Researcher: The surface this minibinder covers spans two helices and their connecting loop in the REM-1 domain of a protein kinase C-like protein from Cochliobolus heterostrophus.

The target sequence is: MANVEETVANVQRKIDREKALINAANAMRQSTNNPAVLSRLDGQIKDGRRNIDYFESKLRDLDLQRTT

The 78-residue binder starts as: ESPKSEAKAIAGYLKLILKYAKPLSDKTLETLLDIAFEIAKTNFSEKQKKGIKKLLRAVEKILPDKFKKIIKKIMALL

Modelled complex:
């Protein structure tokens, strides 16, 4: 079973990944005017933001465990 | 927006998949490949197609077998 520090590192890596995907999706939005592509990119960005919100909530919970 | 801009976009997208594919969930990979499929419908030049196909072959090598079918479909559009 991973300790709290290892678990925090795993969650942070997932957040970093989701942010990279959103940044790339935003850059692609600047590079295309294809409506089907823009619509799918918007969906991917929305999903990524939802995932980040979830992972940041997990980090806050883990930080509470660590702050003793 | 020009086919050159969209070629850069899909190439960047495929490179991102190469960087992060292993930790990505199946749902995320399906979404990313669906986006690549829609961009691949663009009428690219032969030089652009060649570059995009090279990246697709690299992505195909690292992804689970369940995704090889959609990658082949994307290549068929090019």
């Amino acid at each position: 079973m991973a300790n709290v520090e290892e678990t925090v590192a795993n969650v942070q890596r997932k957040i970093d990944r989701e942010k990279a995907l959103i940044n790339a999706a935003n850059a692609m939005r600047q590079s295309t005017n294809n409506p089907a592509v823009l619509s799918r990119l918007d969906g991917q960005i929305k999903d990524g933001r939802r995932n980040i919100d979830y992972f940041e909530s997990k980090l806050r919970d883990l930080d509470l465990q660590r702050t003793t | 927006e020009s086919p050159k801009s969209e070629a850069k976009a899909i190439a960047g997208y495929l490179k991102l998949i190469l960087k992060y594919a292993k930790p990505l969930s199946d749902k995320t990979l399906e979404t990313l490949l669906d986006i690549a499929f829609e961009i691949a419908k663009t009428n690219f030049s032969e030089k652009q197609k060649k570059g995009i196909k090279k990246l697709l072959r690299a992505v195909e090598k690292i992804l689970p077998d369940k995704f090889k079918k959609i990658i082949k479909k994307i290549m068929a559009l090019l």

Modeller: Every structure and binding outcome here is computed, not measured. The starting binder has no reliable placement on the target.

Researcher: What happens with A9I in the binder's first helix and D34Y in its second?

Modeller: Predicted binding stays just as poor. Both swaps add greasy bulk, but the model still cannot place the binder, so there are no trustworthy contacts to interpret. The start remains the working design.

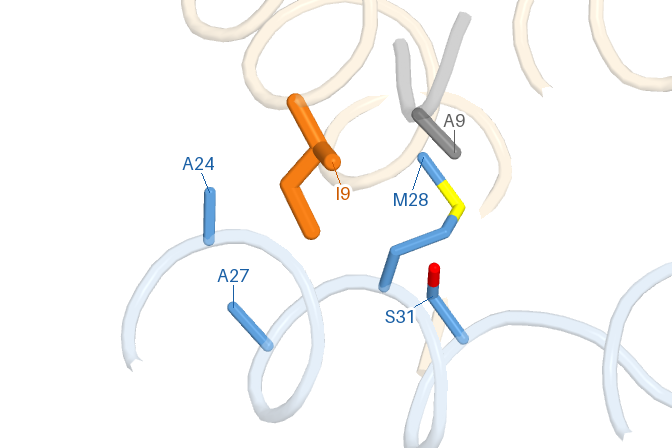
A9I, with the old side chain gray, the new one orange, and target Ala24, Ala27, Met28 and Ser31 blue. The close-ups each come from a single predicted structure, whose polar contacts are dashed; the text follows the consensus of the predictions, so the two can differ.

Researcher: And L16N with L18I, both in the first helix?

Modeller: By the model, this variant is equally unlikely to bind. One leucine turns polar and the other changes its branching, yet the placement stays uncertain. Neither swap is kept.

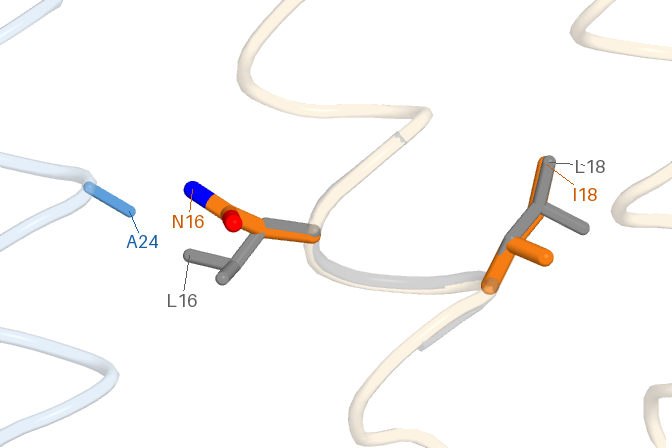
L16N and L18I with target Ala24, the old binder overlaid on the new pose.

Researcher: What about L32M and I39V in the second helix?

Modeller: That step is expected to enhance affinity, and it becomes the working design. The binder now has a defined position, with its Met32 against target Leu21 and its Val39 against target Met28 and Val37. Flexible methionine and smaller valine may fit this hydrophobic patch more easily, though their contributions cannot be separated.

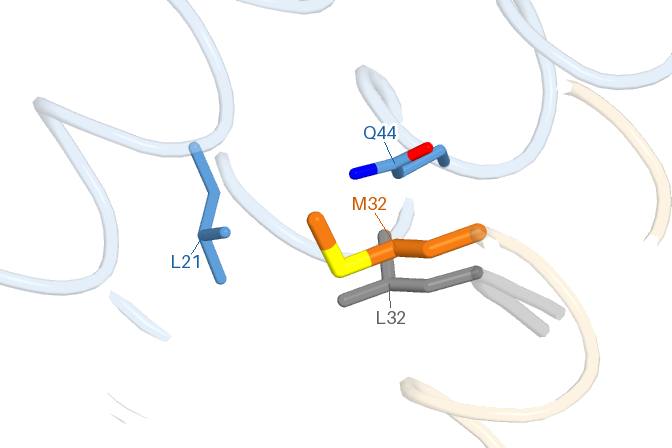
L32M with target Leu21 and Gln44.

Researcher: How do K15I in the first helix and T42G in a loop fare?

Modeller: Predicted binding is about the same, so neither is adopted. Neither position touches the target consistently, before or after. Binder Glu1 loses contact with target Ser31, and binder Pro23 with target Arg17, at little apparent cost.

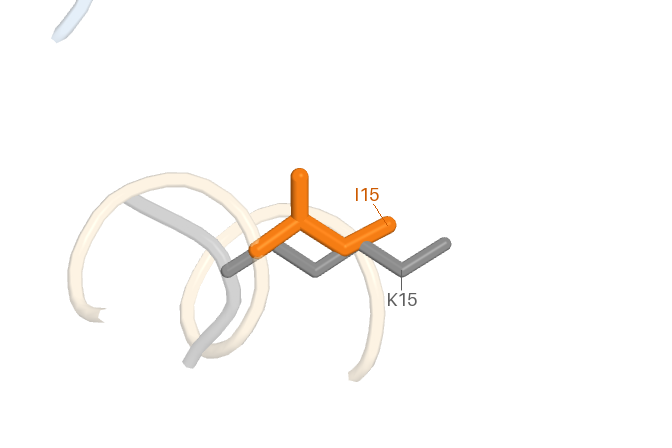
K15I, with no target residue near enough to draw.

Researcher: Suppose the swaps are L24W, in the loop after the first helix, and I35W, in the second helix.

Modeller: The binder is far less likely to bind, by the model, and both are dropped. In the working design, Leu24 only grazes target Arg17 and Leu21, while Ile35 nestles against target Met28, Arg40 and Leu41. With the tryptophans, no dependable placement remains. Crowding at position 35 is plausible, but either ring could be responsible.

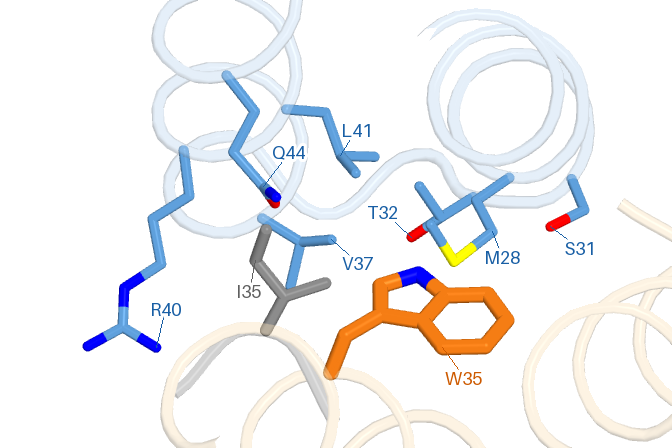
I35W among target Met28, Val37, Arg40, Leu41 and Gln44.

Researcher: What do E1M at the binder's tip and L16E do?

Modeller: They are predicted to weaken binding slightly and are not kept. Binder Glu1 rests on target Ser31, and binder Leu16 on target Ala20 and Leu21. Neither replacement holds a contact, and the binder sits differently. A charged glutamate probably suits that nonpolar spot less than leucine does.

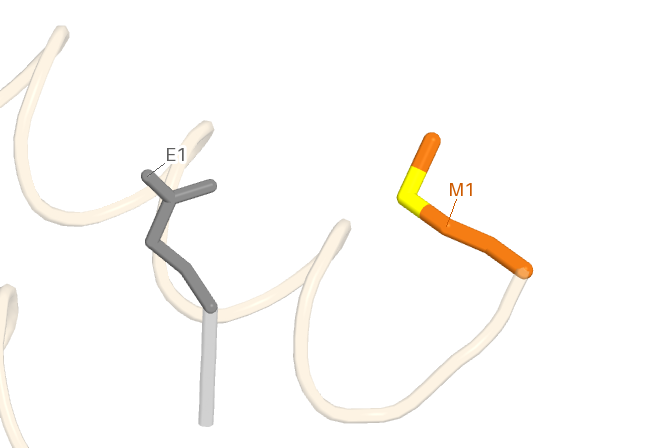
E1M, with the old binder overlaid on the new pose and no target residue within drawing range.

Researcher: How about A9I again, now with G12A one helical turn along?

Modeller: Predicted binding is weaker, so the working design stands. Binder Ala9 touches target Met28. Isoleucine there also reaches target Thr32, and the new Ala12 brushes that same methionine. Elsewhere, binder Tyr13 shifts from target Ala24 to Leu41 and Gln44. Target Ser31 gains a backbone hydrogen bond from binder Ser5 but loses binder Glu1 and Glu6. The added bulk seems to nudge the first helix into a less favorable fit.

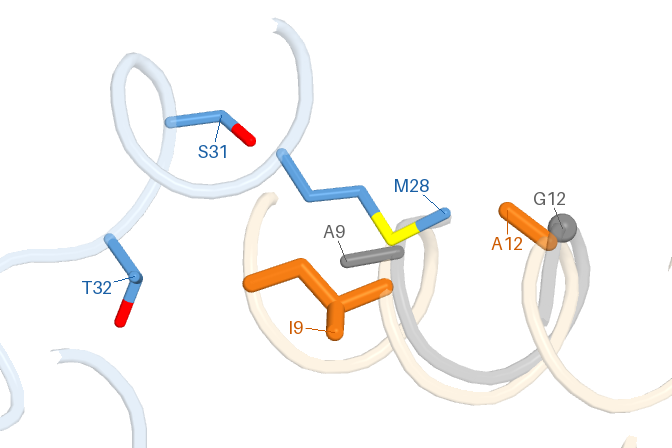
A9I and G12A with target Met28, Ser31 and Thr32, the old binder overlaid on the new pose.

Researcher: What comes of E6H in the first helix together with I35F?

Modeller: The pair is expected to reduce affinity greatly and is discarded. Beforehand, binder Glu6 touches target Ser31 and hydrogen-bonds to target Thr32, while binder Ile35 sits in the hydrophobic patch. Afterward, the model cannot settle on a placement. This again suggests too little room for a ring at position 35, although the histidine may contribute.

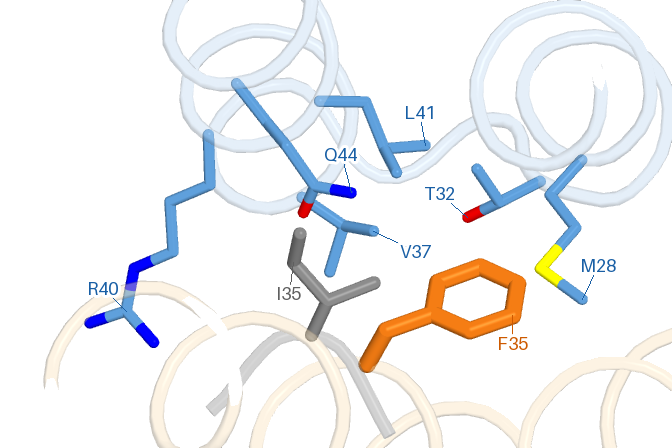
I35F among target Met28, Thr32, Val37, Arg40 and Leu41.

Researcher: And E6K with P23E, toward opposite ends of the first helix?

Modeller: Predicted binding is far stronger, and both swaps join the working design. Where binder Pro23 simply leans on target Arg17, Glu23 adds a salt bridge and a backbone hydrogen bond. Binder Lys6 still touches target Ser31, though the hydrogen bond to target Thr32 goes. Binder Leu24 now packs against target Leu21, and binder Thr31 against target Gln44. Pairing the arginine with an opposite charge is a likely explanation, but no variant isolates it.

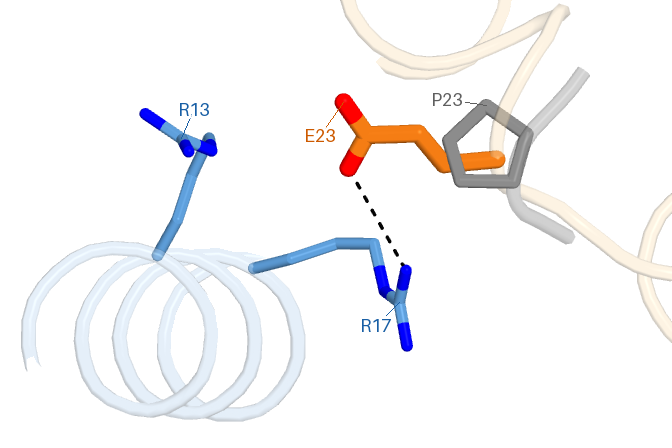
P23E with target Arg13 and Arg17.

Researcher: What about E1P, plus L29I in the second helix?

Modeller: Expected affinity hardly changes, and neither is retained. In the working design, Glu1 now touches and hydrogen-bonds to target Asn33. Proline exchanges that for packing against target Gln30, Ser31 and Thr32, apparently an even trade. Binder position 29 has no lasting contact either way.

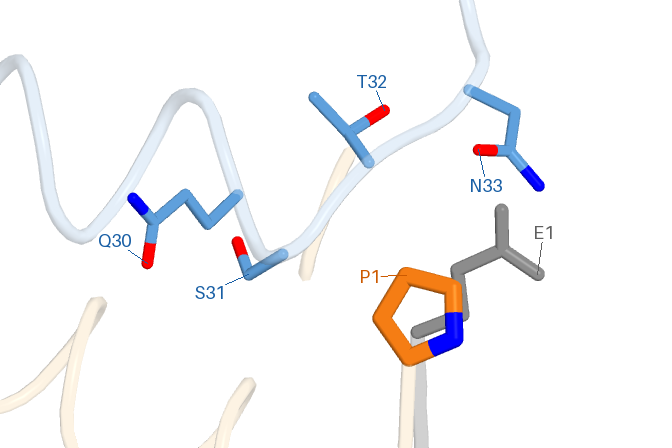
E1P with target Gln30, Ser31, Thr32 and Asn33.

Researcher: How does L16W do alongside E38H in the second helix?

Modeller: The model makes binding slightly less likely, so both are left out. Binder Leu16 covers target Ala20, Leu21 and Ala24. Tryptophan gives up the last of these and reaches target Arg17, hydrogen-bonding to its backbone. Binder position 38 touches target Val37 either way. Binder Asp34 gains packing against target Arg40, but binder Leu24, Thr31 and Ile35 each lose a contact. The large ring may buy its own contacts at the expense of the wider fit.

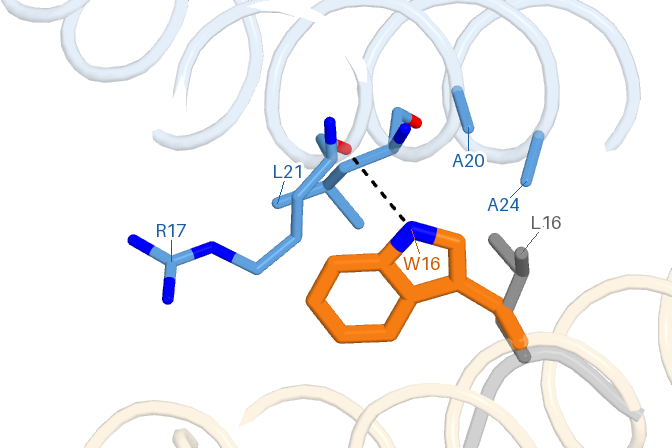
L16W with target Arg17, Ala20, Leu21 and Ala24.

Researcher: What follows from K6H and V39F?

Modeller: This step is predicted to weaken binding sharply and is rejected. Binder His6 hydrogen-bonds to the backbone of target Ser31, replacing lysine's packing. Binder Phe39 keeps valine's contact with target Met28 and adds target Thr32. Meanwhile, binder Tyr13 loses target Ala25, and binder Leu24 loses target Leu21. Phenylalanine may wedge the surfaces apart, but histidine at position 6 accompanies a large drop both times it appears, so it is also suspect.

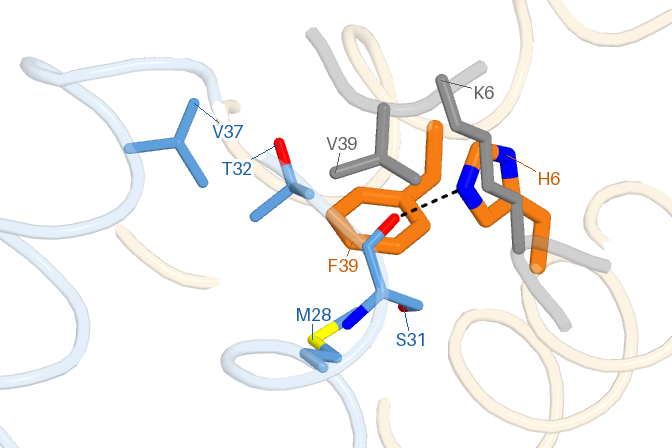
V39F and K6H with target Met28, Ser31, Thr32 and Val37.

Researcher: And Y13N in the first helix, with I35V?

Modeller: Predicted binding is roughly level, and the working design stays as it is. Binder Tyr13 lies against target Ala24, Ala25 and Met28 and hydrogen-bonds to target Gln44, whereas asparagine keeps only the methionine contact. Binder Val35, like isoleucine, meets target Met28, Val37 and Leu41. Binder Glu23 and Thr31 lose some packing, perhaps offset by binder Glu1 reaching target Gln30 and Ser31, and binder Ala9 reaching target Ala27.

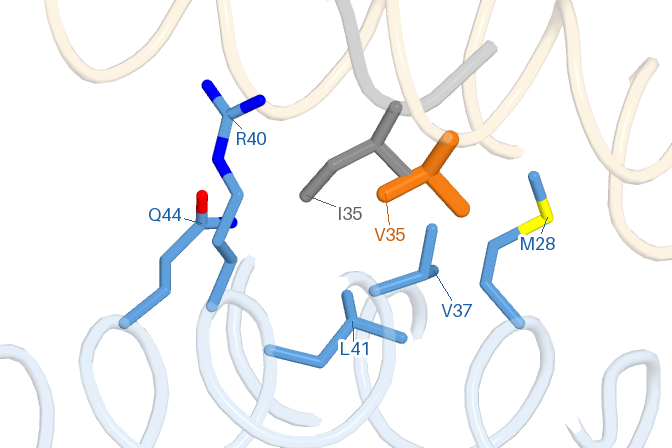
I35V among target Met28, Val37, Arg40, Leu41 and Gln44.

Researcher: What do E30M and D34E in the second helix give?

Modeller: They are expected to enhance affinity slightly, and both are carried forward. Binder Glu34 preserves aspartate's salt bridge to target Arg40 and also packs against it, plausibly thanks to its extra methylene. Binder position 30 makes no consistent contact before or after, so contacts cannot explain any part it plays. Binder Lys6 also gains a hydrogen bond to the backbone of target Ser31.

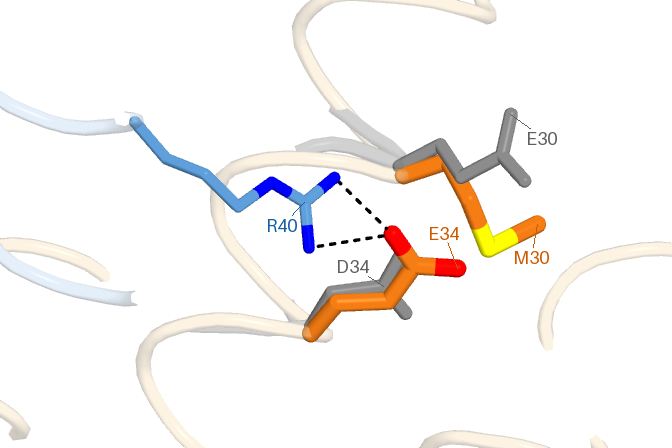
D34E and E30M with target Arg40.

Researcher: Which design is best overall?

Modeller: That one, carrying E6K, P23E, E30M, L32M, D34E and I39V. Its predicted binding is far stronger than the start's, and its interface is modelled with confidence.

Its sequence is: ESPKSKAKAIAGYLKLILKYAKELSDKTLMTMLEIAFEVAKTNFSEKQKKGIKKLLRAVEKILPDKFKKIIKKIMALL

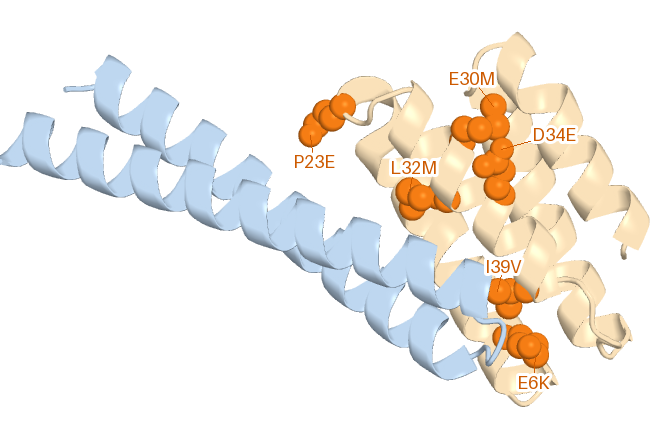
The whole final complex, target pale blue and binder pale orange, with side chains that differ from the start as orange spheres.

Researcher: So what does this target want from a binder?

Modeller: The predictions favor a hydrophobic center built from modestly sized side chains. Binder Ala9, Ile35 and Val39 gather around target Met28, while binder Leu16, Leu24 and Met32 cover target Leu21. On the flanks, they favor glutamates at binder positions 23 and 34, paired with target Arg17 and Arg40 respectively, and binder Lys6 beside target Ser31. Binder Tyr13 spans both target helices but appears replaceable, at least alongside valine at position 35.

They disfavor aromatic rings at binder positions 35 and 39, histidine at 6, added bulk at 9 and 12 and, more mildly, glutamate or tryptophan at 16. Because the swaps come in pairs, each of these preferences is an inference. Together they point to a snug, uncrowded nonpolar core, with acidic partners for the target arginines at its edges.